Designing a minibinder for a Salinisphaera DUF427 protein

The target is a DUF427 domain-containing protein from Salinisphaera, possibly one domain of a longer chain.

Target sequence: MPAYFDNRIELHEHAGQLCVYAGPQLIGQTDTALRLAERGYADRFYLPWSAIESHCLQRSDKQTYCPYKGDTRYYHVVIDDVSYDNAAWVYPQPRSEMAAIAGRIAFDHPQVTLEIAPRQ

Starting binder, 70 residues: QKKRKKLSPAELAAIVASGNYLFDPIAGELLARDPKDGEYYPYPLASKEDLAEFRRLRAEARAKAKRPPP

Co-folded model of the target and the binder:
């Protein structure tokens, strides 16, 4: 289990399936997600970009900076006429210590959920 | 594969407030982080009442939760 920045950040492989829903709609699924544990914060899951239905991602103007990970690029999740604004981000060029999250996408939105089994 | 004991209402509330869990809607289980060792373990939601309470708590937590930075 790799740890970084005096154990501030740990990266763990997530065993098993991870499904992402925007509202009721499944938008992605993988069995190769990474779990990022950061001191003082809830865990964050990073899925391969290729696991997400790319046609539902629309580039946002929002951008943030993490001193441990680098600069973000945000996306809205858009399905038909519904937009889940700024629901996802990537680090297109993460710091070298965090290279494992390159090519991966994370989600945070009140109506976007991560689950370990498909809904019925 | 080892299921933990049934969650008390206080334990369920703490798990949901932390955000450190994943839900299995088919099995009716949470895969939740144990703060003692940092590992994720499956916990059953033992009754329909517990499942309803989980969903209510999740909705509340999302409305007001402290979000991790990106």
């Amino acid at each position: 289990m790799p740890a970084y920045f005096d154990n501030r950040i740990e990266l763990h492989e997530h065993a098993g399936q991870l499904c992402v829903y925007a509202g009721p709609q499944l938008i992605g699924q993988t069995d190769t997600a990474l779990r990022l544990a950061e001191r003082g914060y809830a865990d964050r899951f990073y899925l391969p970009w290729s696991a997400i239905e790319s046609h539902c991602l629309q580039r946002s103007d929002k951008q943030t900076y993490c001193p441990y990970k680098g600069d973000t690029r945000y996306y809205h999740v858009v399905i038909d006429d519904v937009s889940y604004d700024n629901a996802a981000w990537v680090y297109p060029q993460p710091r070298s210590e965090m290279a494992a999250i390159a090519g991966r996408i994370a989600f945070d939105h009140p109506q976007v959920t991560l689950e370990i089994a498909p809904r019925q | 594969q080892k299921k933990r004991k049934k969650l008390s209402p206080a334990e369920l509330a703490a798990i949901v407030a932390s955000g450190n869990y994943l839900f299995d809607p088919i099995a009716g289980e949470l895969l939740a982080r144990d703060p003692k060792d940092g590992e994720y373990y499956p916990y059953p939601l033992a009754s329909k009442e517990d499942l309803a309470e989980f969903r209510r708590l999740r909705a509340e937590a999302r409305a007001k939760a402290k979000r991790p930075p990106p």

The site includes the target strands carrying Leu18, Arg35, Phe45 and Leu114, and the loops around Asp43, Tyr91 and Ile116. Every structure and binding effect described here comes from computation, not experiment. Each trial edits the template, meaning the best binder so far, and is compared with it.

Trial 1. Q: Binder Ser18 grazes target Ala42, Tyr40 rests on target Arg35 and hydrogen-bonds to Asp43, and Lys66 has no steady partner. Ser18Met + Tyr40Gln + Lys66Val makes a better binder: agree or disagree? A: Disagree; predicted binding is far worse. No reliable bound arrangement emerges. Losing the tyrosine ring may matter, but the three edits cannot be separated.

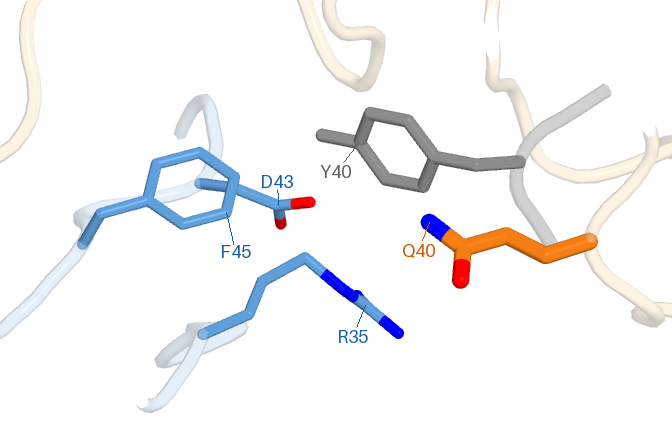
Tyr40Gln near target Arg35, Asp43 and Phe45, with the old side chain gray, the new one orange and target residues blue. Here and below, any dashes link polar atoms that lie close in one sampled model; some don't hold up in repeat predictions, and the text doesn't count them.

Trial 2. Q: Binder Leu22, on the first strand, nestles against target Leu18, Phe45, Leu114 and Ile116. Should Leu22Met be avoided? A: Yes, predicted binding drops sharply, and the binder cannot be placed with confidence. Methionine is also hydrophobic, so the patch may need leucine's branched shape.

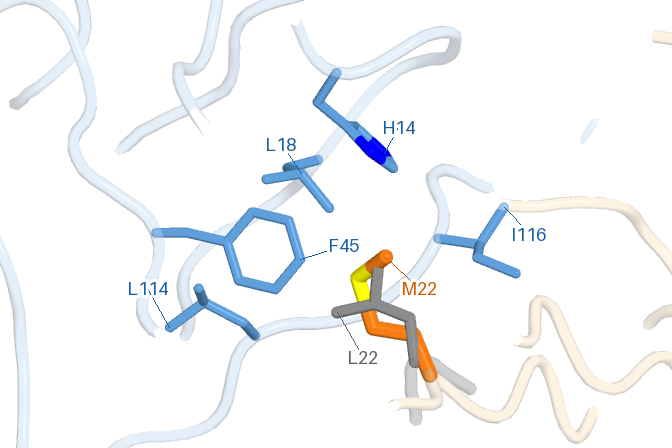
Leu22Met among target His14, Leu18, Phe45, Leu114 and Ile116.

Trial 3. Q: Leu22Phe puts an aromatic ring against those same four target residues. Which way does binding move? A: Steeply downward in the prediction, with no dependable pose. A broad, rigid ring probably fits poorly where leucine sits.

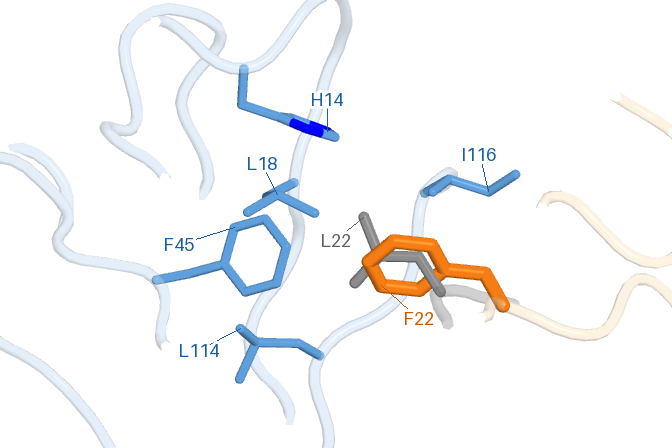
Leu22Phe with target His14, Leu18, Phe45, Leu114 and Ile116.

Trial 4. Q: Binder Pro25, in the loop after the first strand, leans on target Glu115. Could Pro25Ile give a tighter hold? A: No, the predicted hold is looser. Isoleucine finds no steady partner, while binder Leu22 loses target Leu18 and binder Pro70 loses target Tyr74. Proline's constrained backbone may help position the neighboring strand.

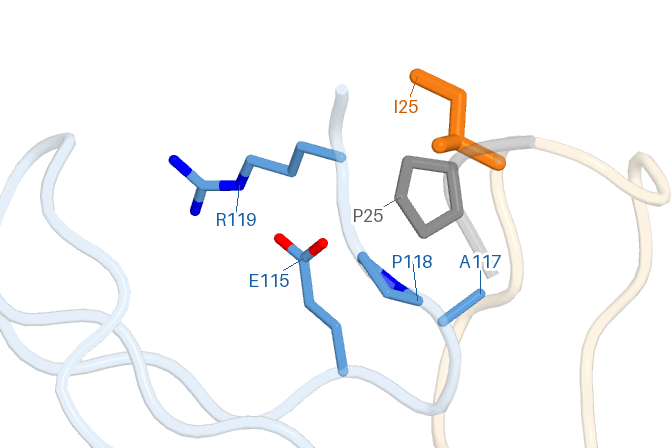
Pro25Ile beside target Glu115, Ala117, Pro118 and Arg119.

Trial 5. Q: Binder Phe23 pairs its backbone with target Ile116, Arg62 touches target Pro110 and Thr113, and tail residue Pro69 touches target Tyr41. Phe23Lys + Arg62Pro + Pro69Leu improves binding: agree or disagree? A: Disagree; the variant is expected to bind far worse, and its placement is uncertain. Proline could disrupt the second helix, where position 62 sits, though the other edits may contribute.

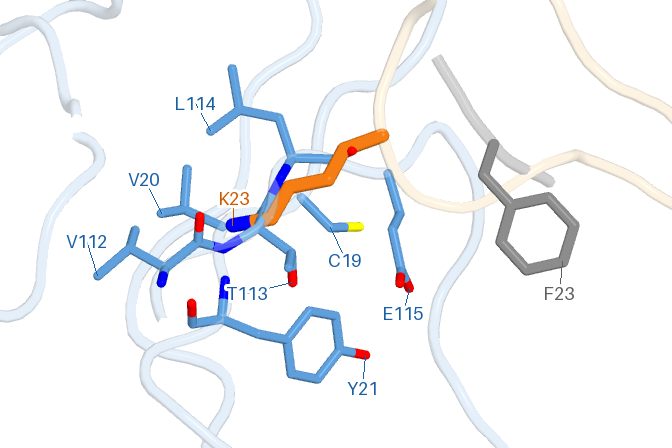
Phe23Lys, overlaid on the earlier design's pose, with target Val112, Thr113, Leu114 and Glu115.

Trial 6. Q: Binder Asn20 touches target Ala42 and hydrogen-bonds to the Asp43 backbone, while Phe23 and Asp24 lie along target Ile116. Should Asn20Asp + Phe23Tyr + Asp24Tyr be avoided? A: Yes, computed binding falls heavily and no convincing complex forms. A new negative charge near target Asp43 is one possible cause.

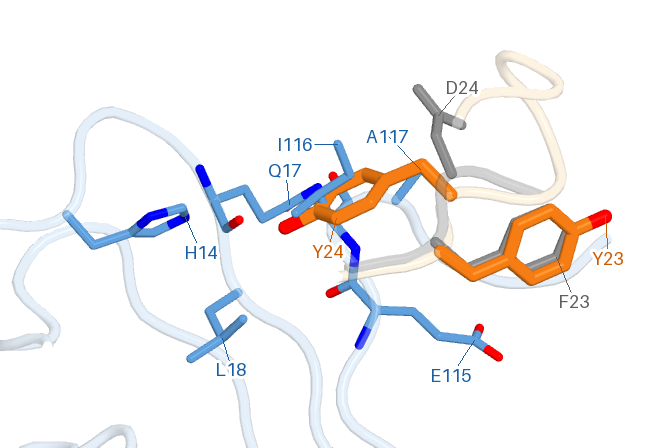
Asp24Tyr and Phe23Tyr, superimposed on the earlier pose, near target His14, Leu18, Glu115 and Ile116.

Trial 7. Q: Binder Ala27 has no steady partner, Arg33 forms a salt bridge with target Asp43 close to the like-charged Arg35, and Arg67 forms one with target Asp108. Which way does Ala27Ser + Arg33Lys + Arg67Lys shift binding? A: Upward, with a large predicted gain, so this becomes the template. Ser27 has no steady partner either. Lys33 keeps the salt bridge and now packs against Asp43, still near Arg35. Lys67 stays against Asp108, trading its salt bridge for a backbone hydrogen bond. The slimmer lysines may fit better, but no single edit can be credited.

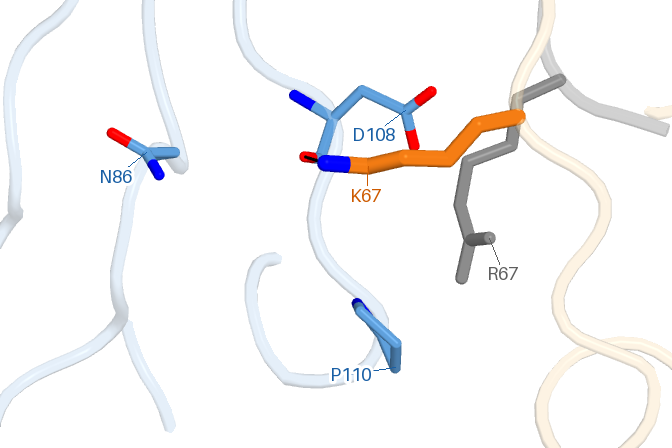
Arg67Lys with target Asn86, Asp108 and Pro110.

Trial 8. Q: In this template, binder Leu22 still meets target Leu18, Phe45, Leu114 and Ile116. Could Leu22Tyr tighten the hold? A: No, the modelled hold is much looser, with no trustworthy pose. Like phenylalanine, tyrosine probably has the wrong shape, and it also brings a hydroxyl to a nonpolar patch.

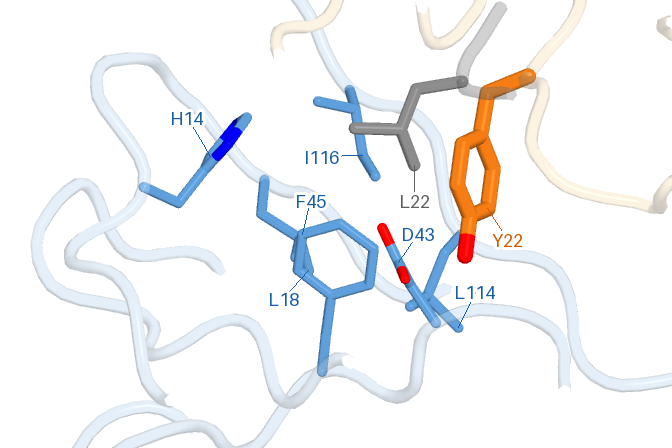
Leu22Tyr near target Leu18, Asp43, Phe45, Leu114 and Ile116.

Trial 9. Q: Binder Phe23 pairs with target Ile116, Glu29 just brushes that residue, and Tyr40 engages target Arg35 and Asp43. Phe23Ile + Glu29Ile + Tyr40His binds better: agree or disagree? A: Disagree; it is predicted to bind worse. Ile23 keeps the pairing and adds contact with target Glu115, while Ile29 has no steady partner. His40 keeps Arg35 but lacks the hydrogen bond to Asp43, a loss that may outweigh new contacts between the binder's loop and target Arg119.

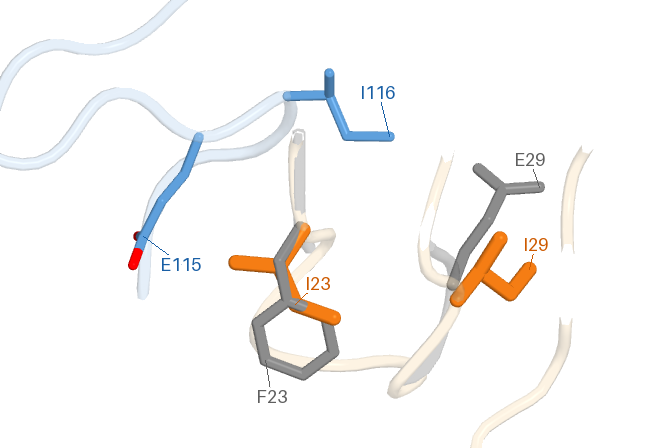
Phe23Ile and Glu29Ile beside target Glu115 and Ile116.

Trial 10. Q: Binder Arg58, on the second helix, now only skims target Thr113 and Glu115. Should Arg58Glu be avoided? A: No, it boosts predicted binding and joins the template. Glu58 makes no steady target contact. Elsewhere, binder Pro25 gains target Ala117 and Arg119, and binder Ile26 moves from target Pro118 to Ala117. The benefit may be indirect, through a better-seated loop.

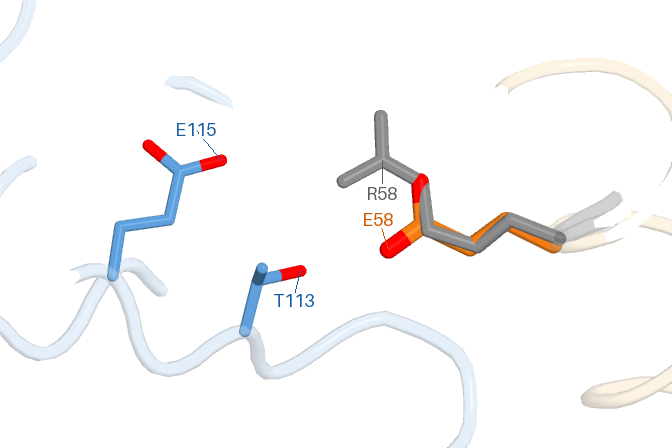
Arg58Glu near target Thr113 and Glu115.

Trial 11. Q: Binder Phe23 and Asp24 run along target Ile116, and Ile26 touches target Ala117. In which direction does Phe23Lys + Asp24Gln + Ile26Tyr take binding? A: Far downward, as computed. Lys23 and Gln24 preserve the Ile116 contacts, but Tyr26 rests on target Pro118 instead. Binder Pro25 loses target Ala117 and Arg119, and binder Arg62 loses its bond to the target His109 backbone. Displacement of the loop may explain the drop.

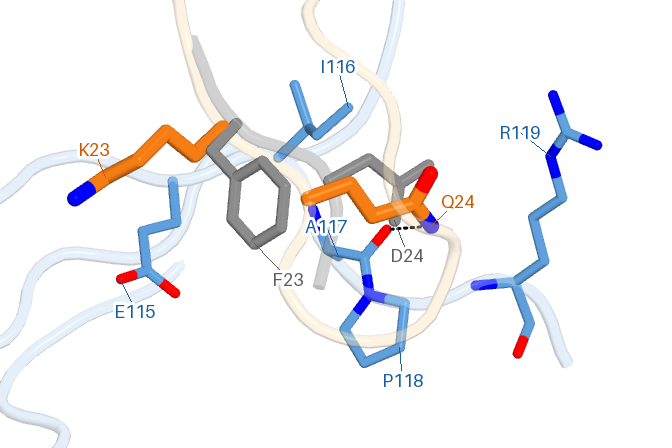
Asp24Gln and Phe23Lys alongside target Glu115, Ile116, Ala117, Pro118 and Arg119.

Trial 12. Q: Binder Asp24 touches target Ile116 and Pro69 touches target Tyr41. Pro70 lies against target Tyr74, Trp89 and Tyr91, its backbone bonding to Lys69 and Tyr91. Could Asp24Asn + Pro69Glu + Pro70Lys grip more tightly? A: No, the predicted grip is much weaker. Asn24 keeps Ile116. Glu69 hydrogen-bonds to Tyr41 but sits near the like-charged target Glu38, and Lys70 gains a salt bridge with target Asp108 but stops packing against Tyr91. Binder Pro25 and Ile26 lose their contacts too. The new polar bonds apparently cannot offset these costs.

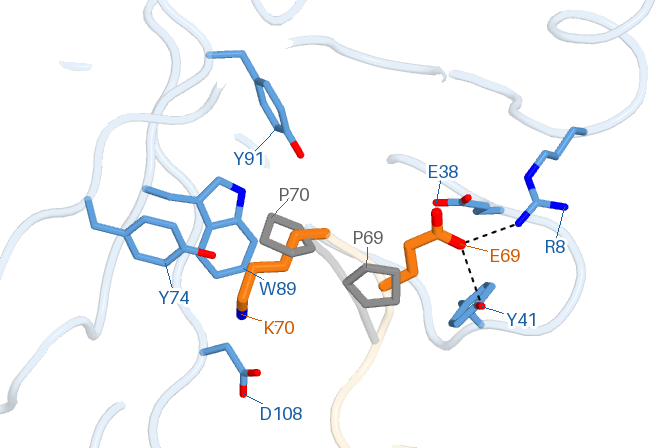
Pro70Lys and Pro69Glu among target Glu38, Tyr41, Tyr74, Trp89, Tyr91 and Asp108.

Trial 13. Q: Binder Leu22 occupies the target's hydrophobic patch, Phe23 pairs with target Ile116, and Lys33 forms a salt bridge with target Asp43. Leu22Glu + Phe23Ile + Lys33Ile is a better binder: agree or disagree? A: Disagree; modelled binding is far poorer, with no credible placement. Putting a charge among nonpolar residues and removing a salt bridge could both be costly.

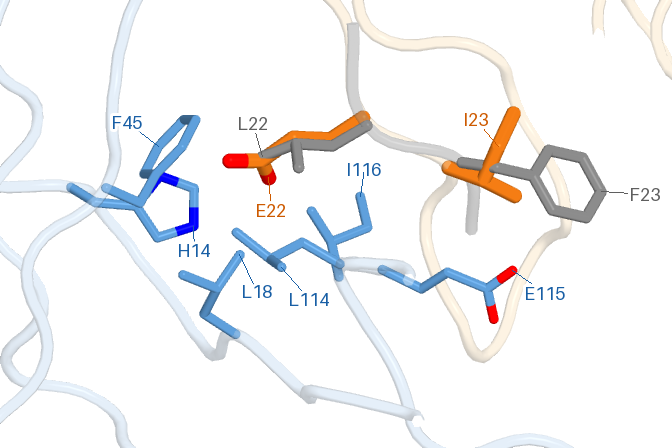
Leu22Glu and Phe23Ile, laid over the earlier pose, with target Leu18, Phe45, Leu114, Glu115 and Ile116.

Trial 14. Q: Binder Asn20 and Tyr40 both hydrogen-bond to target Asp43, and Pro69 touches target Tyr41. Should Asn20Phe + Tyr40Val + Pro69Tyr be avoided? A: Yes, expected binding drops steeply and the pose becomes unreliable. Neither phenylalanine nor valine has a side chain that can donate a hydrogen bond, which may leave Asp43 poorly partnered.

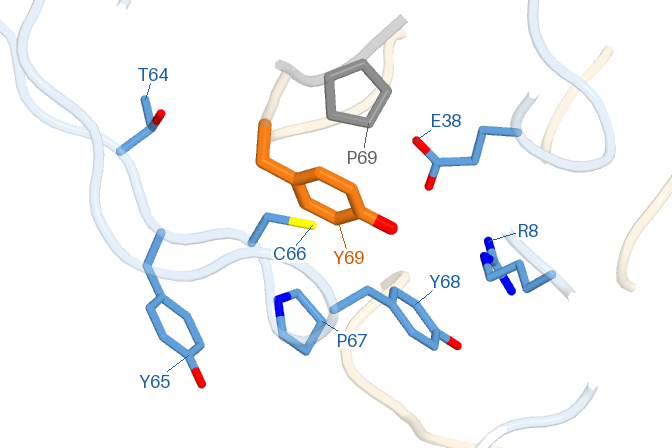
Pro69Tyr near target Arg8, Glu38, Thr64, Cys66 and Tyr68.

Trial 15. Q: Binder Asp24 touches target Ile116, Ile26 touches target Ala117, and Pro68 lies against target Tyr41 and Arg44. Which way does binding go with Asp24Leu + Ile26Val + Pro68Tyr? A: Downward, by a large predicted margin. Leu24 keeps Ile116, and Tyr68 keeps proline's partners while adding target Ala42. However, Val26 shifts to target Pro118, and binder Pro25 loses target Ala117 and Arg119. As in trial 11, the loop's seating may be responsible.

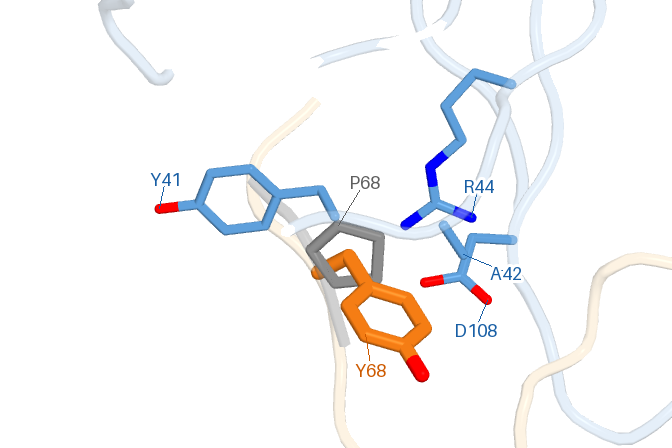
Pro68Tyr with target Tyr41, Ala42, Arg44 and Asp108.

Trial 16. Q: Binder Leu22 sits in the hydrophobic patch, Leu31 touches target Ile116, and Pro68 meets target Tyr41 and Arg44. Could Leu22Met + Leu31Ile + Pro68Gln strengthen the hold? A: No, the computed hold is far looser. Ile31 keeps its contact, and Gln68 adds a hydrogen bond to the target Ala42 backbone. Met22 reaches target His14 but gives up Leu18 and Leu114, and binder Phe23 no longer pairs with Ile116. Together with trial 2, this suggests that methionine seats the strand poorly.

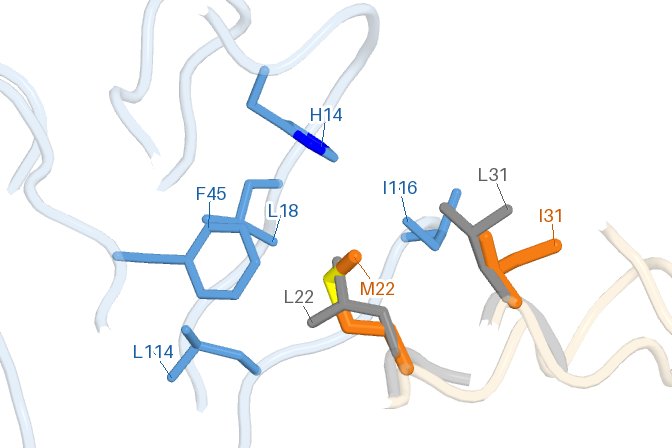
Leu22Met and Leu31Ile with target His14, Leu18, Phe45, Leu114 and Ile116.

Trial 17. Q: Binder Pro70 ends the chain against target Tyr74, Trp89 and Tyr91. Pro70Phe improves binding: agree or disagree? A: Disagree; the prediction is much worse. Phe70 only grazes target Glu38, Lys69 and Tyr91, and the backbone hydrogen bonds disappear. Binder Pro68 also loses target Tyr41. This aromatic niche seems to suit proline's compact ring better than a long side chain.

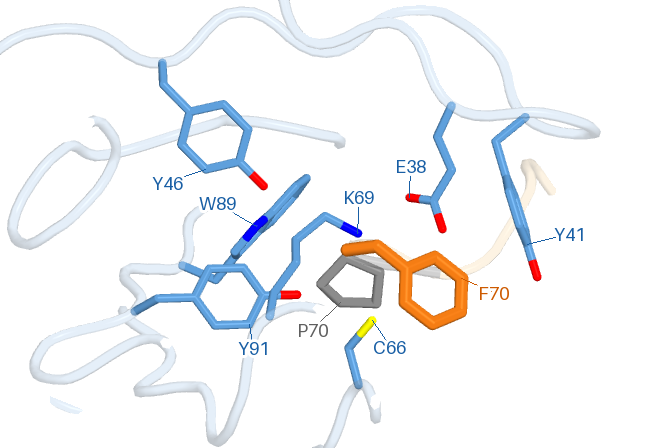
Pro70Phe near target Glu38, Tyr41, Lys69, Trp89 and Tyr91.

Trial 18. Q: Leu22Ala shortens the binder side chain that meets target Leu18, Phase45, Leu114 and Ile116. Should it be avoided? A: Yes, predicted binding falls a long way, and no clear pose remains. A methyl group probably leaves the patch underfilled, so a smaller residue is no remedy for the poor fit of the others.

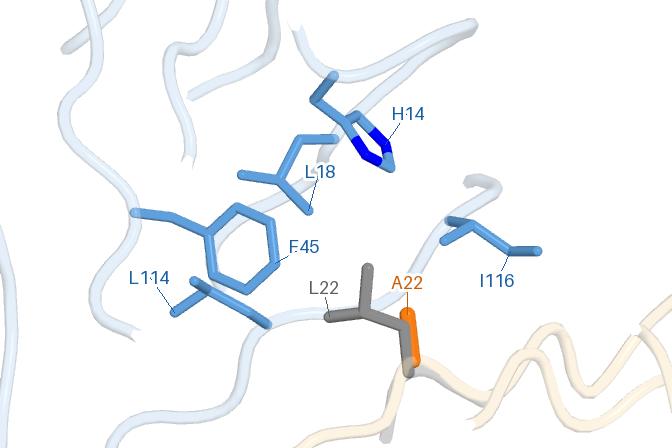
Leu22Ala, placed on the earlier pose, with target His14, Leu18, Phe45, Leu114 and Ile116.

Trial 19. Q: Binder Tyr40 engages target Arg35 and Asp43, Arg55 forms a salt bridge with target Glu115, and Pro69 touches target Tyr41. In which direction does Tyr40Asp + Arg55Ala + Pro69Ile move binding? A: Sharply downward in the model, with no secure placement. Aspartate could repel Asp43 and alanine cannot form the salt bridge, though neither effect is isolated.

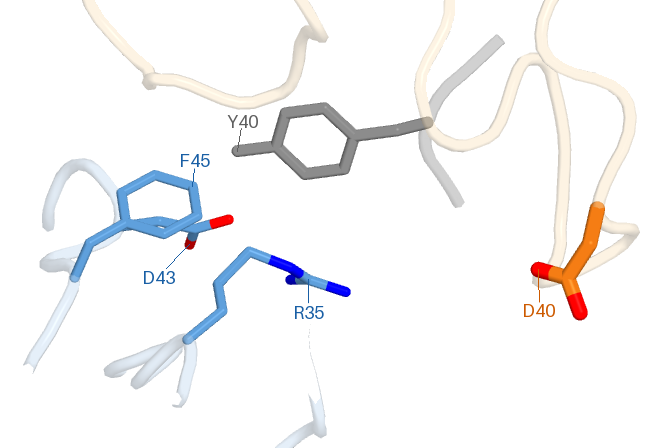
Tyr40Asp, overlaid on the earlier pose, beside target Arg35, Asp43 and Phe45.

The best design overall comes from trial 10 and carries Ala27Ser + Arg33Lys + Arg58Glu + Arg67Lys. It is predicted to bind far better than the starting design, with a confidently modelled interface.

Final binder: QKKRKKLSPAELAAIVASGNYLFDPISGELLAKDPKDGEYYPYPLASKEDLAEFRRLEAEARAKAKKPPP

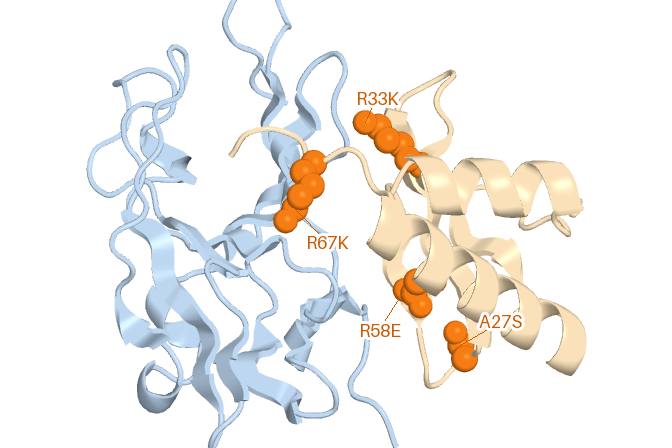
The whole final complex, with the target pale blue, the binder pale orange and the side chains that differ from the start as orange spheres.

What does this target want? The predictions favor leucine at binder position 22, against target Leu18, Phe45, Leu114 and Ile116; methionine, aromatic rings and alanine all fare much worse. Beside it, they favor backbone pairing from position 23 to target Ile116, and proline at 25, with the loop resting on target Ala117 and Arg119. At the tail, they favor compact Pro70 against target Tyr74, Trp89 and Tyr91.

Around this core, the favored design meets target Asp43 with hydrogen-bond donors at binder positions 20 and 40 and a lysine at 33. Binder Arg55 pairs with target Glu115, Arg62 bonds to the target backbone around Pro110, and Lys67 touches target Asp108. These positions changed only in combinations, so their individual importance is less certain. At 58, glutamate is favored over arginine despite making no steady contact. The predictions argue against reshaping Leu22, replacing Pro25 or Pro70, and probably against stripping Asp43 of its polar partners, and they show that added contacts alone need not make a better design.